Mutations in a nanobody against a Dyadobacter DUF86 protein

A tyrosine, large and aromatic yet able to hydrogen bond, stands out on a loop between helices in the target, a DUF86 domain-containing protein from Dyadobacter. The structures and binding effects described here all came from computer prediction, not from experiments.

Target sequence: MKNNLGDPERLAHILEAIENIEMFLQNMDFAEFEISKLHLSATERQLEIIGEATASISSDTKLKFPEIEWQPIKRFRNIIAHEYFGVSTQILWGVVRKELPTLKLQIQNAIDHLNR

Starting nanobody sequence: QVQLQESGGGTVQPGGSLKLSCSAAPEPTIIINAMGWFRQAPGQEREFVAGINWEDGKTYYADSVKGRFTISRDNAMNAVYLQMNSVKAEDTAVYYCAALAKRRDLGLLNLEVYWGQGTQVTVSS

In silico complex, binder last:
Amino acid sequence: MKNNLGDPERLAHILEAIENIEMFLQNMDFAEFEISKLHLSATERQLEIIGEATASISSDTKLKFPEIEWQPIKRFRNIIAHEYFGVSTQILWGVVRKELPTLKLQIQNAIDHLNR
Amino acid sequence: QVQLQESGGGTVQPGGSLKLSCSAAPEPTIIINAMGWFRQAPGQEREFVAGINWEDGKTYYADSVKGRFTISRDNAMNAVYLQMNSVKAEDTAVYYCAALAKRRDLGLLNLEVYWGQGTQVTVSS
């Protein structure tokens, strides 16, 4: 019996954060996103939540789903916040539009597997 | 995991020109997502100068250098250049090349910043 009792809740938090980003950015293009401090800040907060929950996921669960990138988001957030080439919003947009949809499906699959 | 080698620094007169170069030598598993230049004058914080996105080639400049500096790249050589024209005394600083890179098998959440050693630019008569 694996000691991963908190992982379903942590995965649920990750899924919720992804869904929040999707809602925040509904019907928004990059030009609108780039100039909106509100949407930038809200999106960064949700990515921080994803990173914190990911760091707390047990090793057993991470080994079951190796396709998921479990790396902490804090390093990425530092790149966005302080030492950027003027490209940080473009990279953030790429993460949320190109990479989060795949992560969402992977997290849903992991939740379904663990709830069986 | 990315080695950055800068060149081109030196002394230049006000109103003159200087071209900085930086080549990146990433390990085979690393891809470059952006490169650019920062600078730091004595007693000041490091500040952004210019950057270029590696995917679409879009360029970005600090307001203090717009119209005077031009960033360009050579994708095949993983190199970035800074053409500095109409230089001013306030452009005196150590200029750092920087790269934003990740392992090719990981997503953008794994980006890291790599820094060069810096090259001195001195604007004096």

Numbering is sequential along each chain, with no antibody scheme applied. At the start, the nanobody's framework and first two CDRs met the target around the loop holding that tyrosine, Y84, while CDR3 lay against the adjoining helices. All mutations were in the nanobody, and each design was compared with the working design, the best up to that point.

Design 1. L109->F in CDR3 gave a large predicted gain. Leucine had touched target I73, F76 and V95. Phenylalanine kept these and also reached target P72, E99, L100 and L103, probably because its broad ring filled this mostly hydrophobic pocket more completely. Although nanobody N53 lost its hydrogen bond to target Q90, this became the working design.

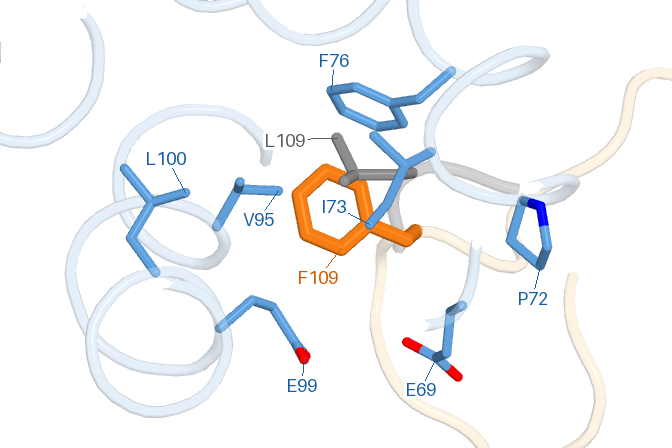
L109->F near target I73, F76 and V95, with the old side chain in gray, the new one in orange and target residues in blue. Only one of the repeated predictions is pictured each time, with dashes for its possible hydrogen bonds; the text counts only contacts that most of the models share.

Design 2. With V113->I in CDR3, predicted affinity stayed about level. Valine had only grazed target I79 and Y84, whereas the longer isoleucine rested against I79 and F85. The closer hydrophobic contact brought no clear benefit, and the mutation was set aside.

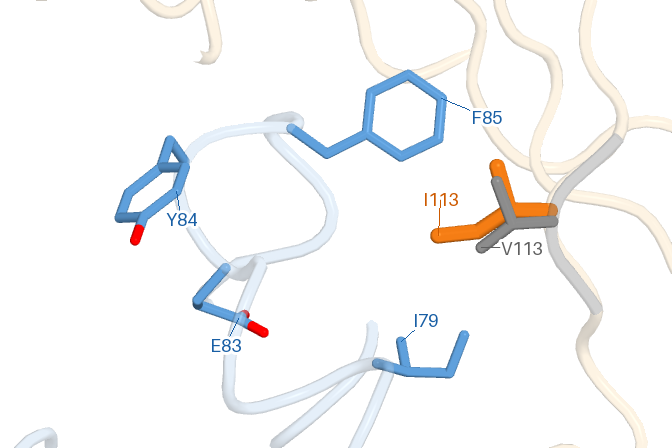
V113->I beside target I79, Y84 and F85.

Design 3. K58->R in CDR2 left computed binding essentially unchanged. Both positively charged side chains formed a salt bridge with target E34, so arginine apparently did the same job. Lysine stayed.

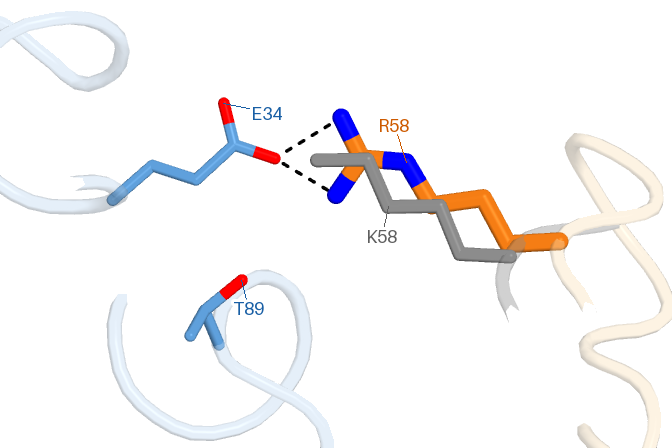
K58->R with target E34 and T89.

Design 4. The modelled interaction was about as strong after L111->I in CDR3. Either isomer lay against target I91, suggesting that the branch point mattered little. Nanobody A34 gained contact with target V87 and N53 recovered its bond to target Q90, but the working design was not replaced.

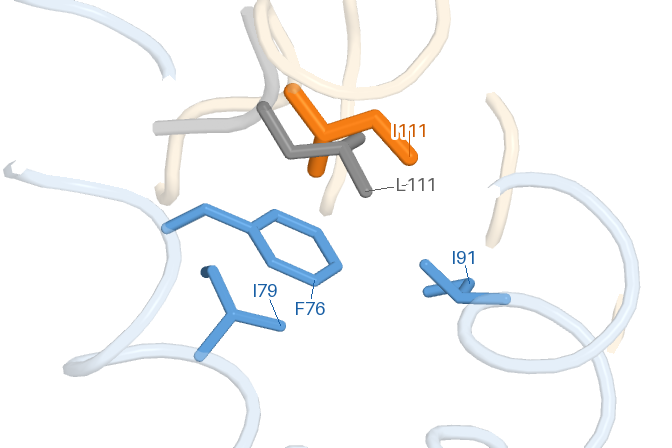
L111->I near target F76, I79 and I91.

Design 5. L100->I in CDR3 made no real difference to predicted affinity. The side chain moved from target I79 to F85 and I91, while nanobody L111 took up the I79 contact. This looked like an even exchange of hydrophobic partners, and leucine was retained.

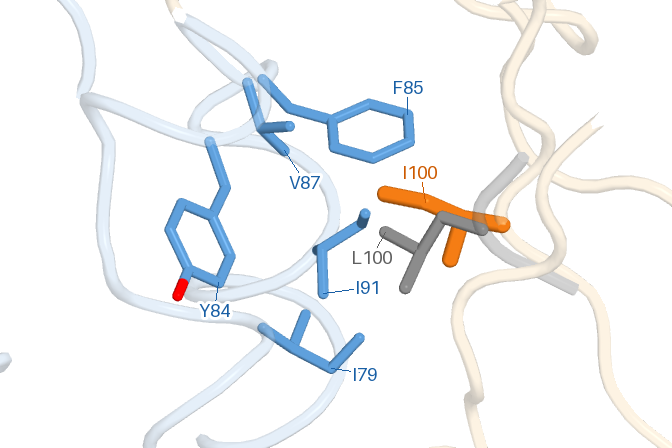
L100->I among target I79, F85 and I91.

Design 6. N110->H in CDR3 was predicted to bind about equally well. Histidine preserved asparagine's hydrogen bond to target E69 and its contact with P72, and also leaned against E69. Either polar side chain seemed adequate, so asparagine remained.

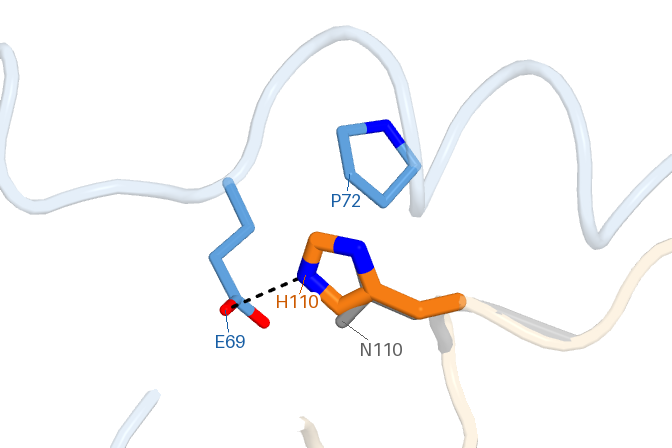
N110->H next to target E69 and P72.

Design 7. Computed binding held steady with Y60->Q in CDR2. Tyrosine had only brushed target F85, G86 and T89, while glutamine settled against G86 and hydrogen bonded to its backbone. The new bond may merely have replaced one with water. It was not carried forward.

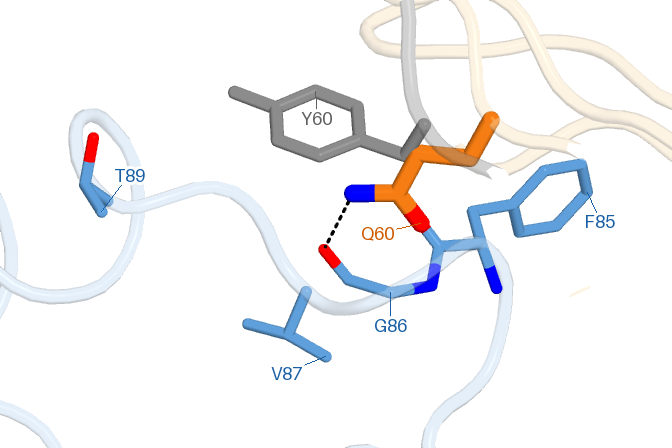
Y60->Q by target F85, G86 and T89.

Design 8. G51->M in CDR2 produced neither a predicted gain nor a loss. Glycine had made no consistent contact, and methionine reached target F85 and V87. Nanobody A34 also met V87 and E55 bonded to target Q90, but framework F48 lost its contact with F85, perhaps offsetting the additions. Glycine was kept.

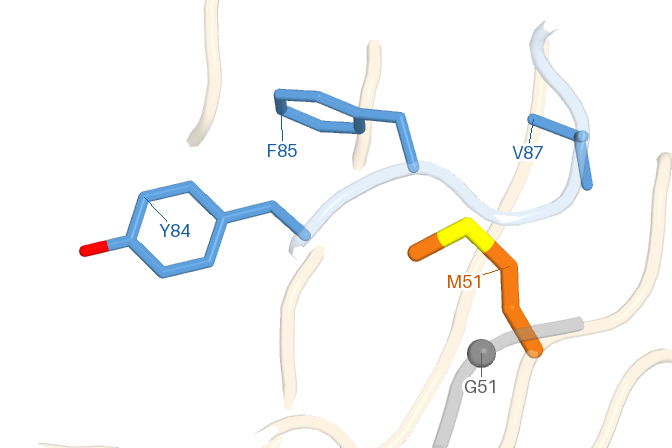
G51->M near target Y84, F85 and V87.

Design 9. Predicted affinity increased with A98->N in CDR3. Alanine had no lasting partner, whereas asparagine hydrogen bonded to target H82 and lay against Y84. The backbone at nanobody M35 and G36 also bonded to Y84, and framework F38 met H82. A small amide plausibly suited the polar groups on these target rings. This became the working design.

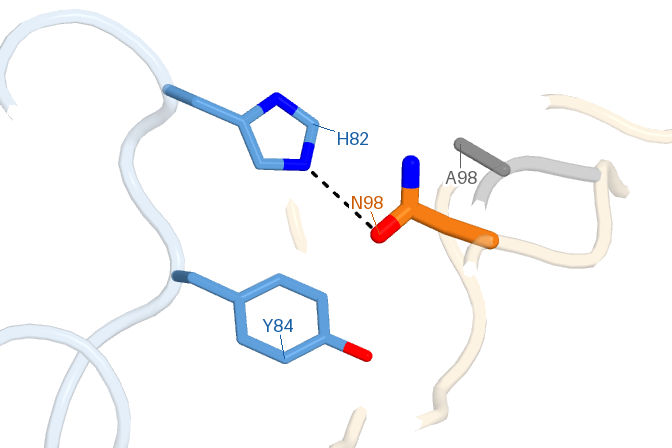
A98->N with target H82 and Y84.

Design 10. N53->L and K58->P in CDR2, together with L108->E in CDR3, caused a large predicted loss. Previously, N53 had hydrogen bonded to target Q90, K58 had paired with target E34, and L108 had covered target G94, V95 and E99. The variant could not be placed reliably, so its contacts were unknown. Removing polar partners, constraining CDR2 with proline or putting a negative charge near E99 could each have contributed. All were discarded.

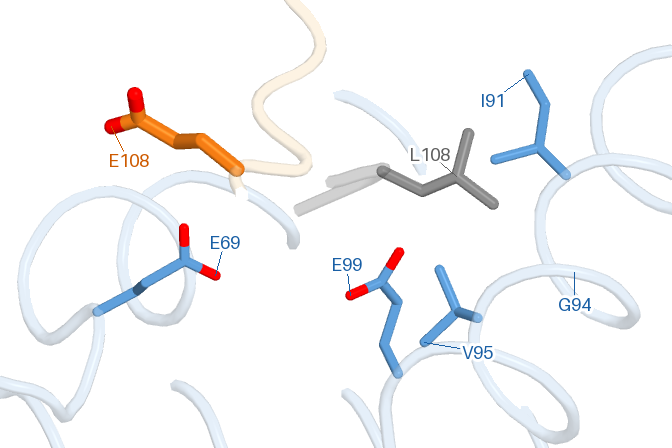
L108->E near target G94, V95 and E99, with the variant laid onto the earlier design's pose.

Design 11. The reversion F109->L made the modelled interaction much weaker. Leucine still touched target F76, V95 and E99 but no longer reached P72, I73, L100 or L103. Nanobody M35, F38 and Y60 also lost contacts with target Y84, H82 and F85, respectively. As in design 1, the pocket appeared to need the larger ring, which was retained.

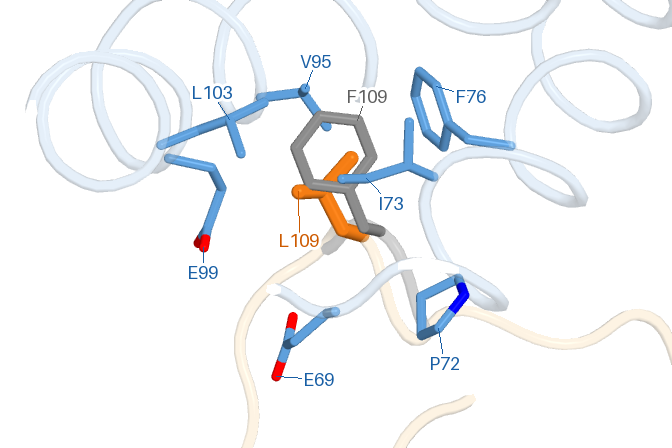
F109->L among target P72, I73, F76, V95 and L103.

Design 12. Computed binding went down with L111->Y. Leucine now touched both target I79 and I91, and tyrosine kept only I91. Nanobody N33 and A34 gained contacts with target I91 and F85, but the backbone bonds to target Y84 disappeared, as did N53's packing against target Q90. Since isoleucine had been tolerated, tyrosine's bulk or hydroxyl was the likely difficulty. Leucine stayed.

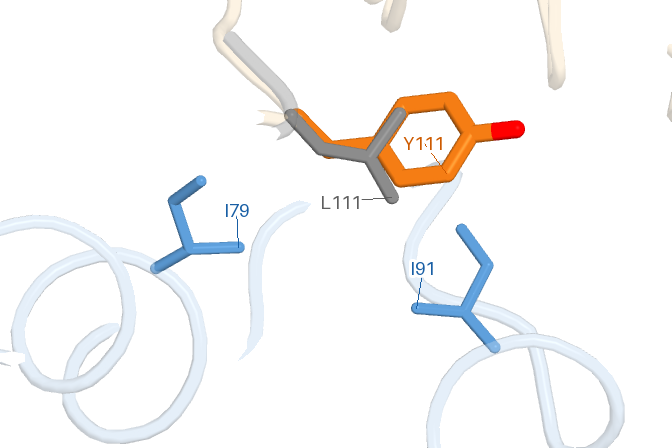
L111->Y beside target I79 and I91.

Design 13. The combination of A34->G in CDR1, N53->V and F109->Y was predicted to bind far worse. A34 had touched target Y84 and V87, N53 had bonded to target Q90, and F109 had filled the helical pocket. No trustworthy arrangement emerged for the variant. Glycine removed a methyl, valine an amide, and tyrosine added a hydroxyl that might suit the pocket poorly, but their effects could not be separated. None was adopted.

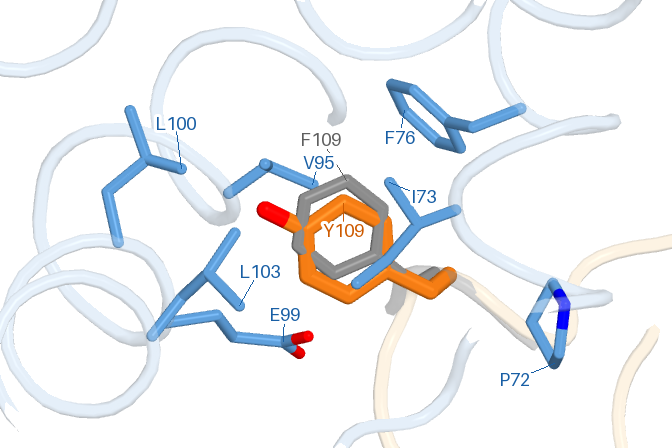
F109->Y near target I73, F76, V95, L100 and L103.

Design 14. Predicted affinity decreased sharply with L108->F. The backbone hydrogen bond to target E99 and the contact with G94 survived, but packing against V95 and E99 did not. Nanobody M35 and G36 also lost their bonds to target Y84, and F38 left target H82. The rigid ring probably fitted this helix surface less well than leucine, which was kept.

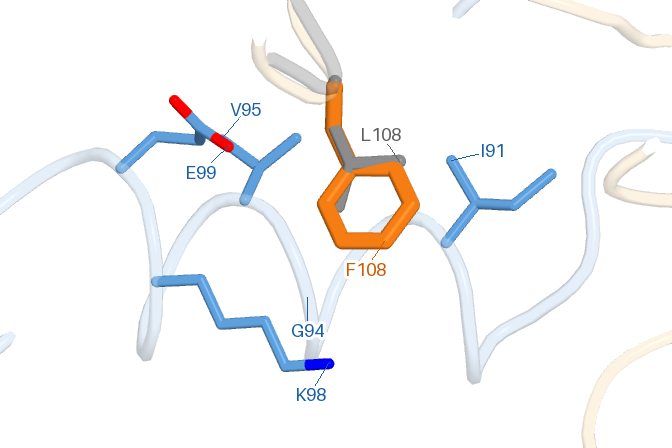
L108->F by target G94, V95 and E99.

Design 15. Together, N33->Y in CDR1, I52->Y in CDR2 and V113->I strengthened the modelled interaction. Y33 reached target I91, where asparagine had lacked a regular partner. Position 52 remained marginal, grazing target F85 instead of V87, and position 113 moved from target H82 to I79 and Y84. The nanobody shifted, bringing A34 against target F85 and E55 to target S88 and Q90, while giving up the backbone bonds to Y84 and the F38 contact with H82. Added hydrophobic contact may have helped, but no single mutation could be credited, and V113->I alone had been neutral in an earlier background. All were carried forward.

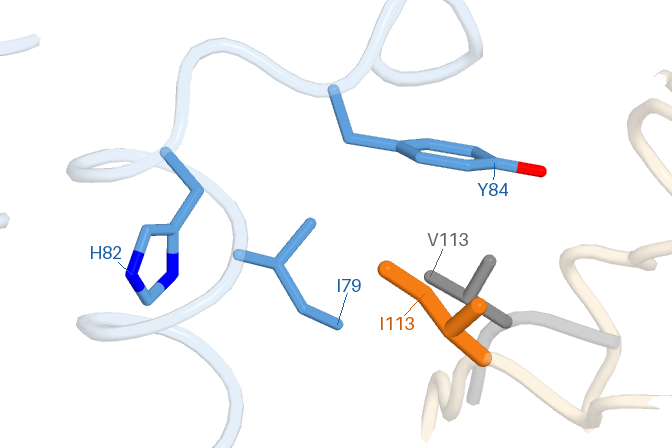
V113->I with target I79, H82 and Y84.

Design 15 was the best overall, with a confidently modelled interface and a large predicted gain over the start. It carried N33->Y, I52->Y, A98->N, L109->F and V113->I.

Final nanobody sequence: QVQLQESGGGTVQPGGSLKLSCSAAPEPTIIIYAMGWFRQAPGQEREFVAGYNWEDGKTYYADSVKGRFTISRDNAMNAVYLQMNSVKAEDTAVYYCNALAKRRDLGLFNLEIYWGQGTQVTVSS

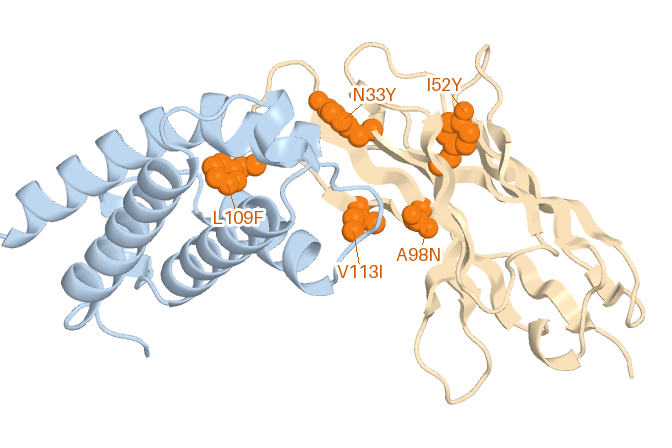
The final complex, with the target in pale blue, the nanobody in pale orange and side chains differing from the start as orange spheres.

Against this target, the predictions favored above all a phenylalanine at nanobody position 109, in the pocket lined by target P72, I73, F76, V95, E99, L100 and L103. Beside it they favored aliphatic side chains: leucine at 108 over target G94 and V95, and leucine or isoleucine at 111 against target I91. At the target loop they favored asparagine at 98, whose hydrogen bond ended up on Y84. Nanobody Y33, I52->Y and I113 were supported only as a set.

The final model also had nanobody F38 and L100 against target Y84, and A34, F48 and Y60 against target F85. N110 bonded to target E69, and E112, never varied, formed a salt bridge with target R75. Extra contacts from positions 51 and 60 brought no predicted benefit. The predictions argued against shrinking 109 to leucine, placing phenylalanine at 108 or tyrosine at 111, and using the combinations in designs 10 and 13.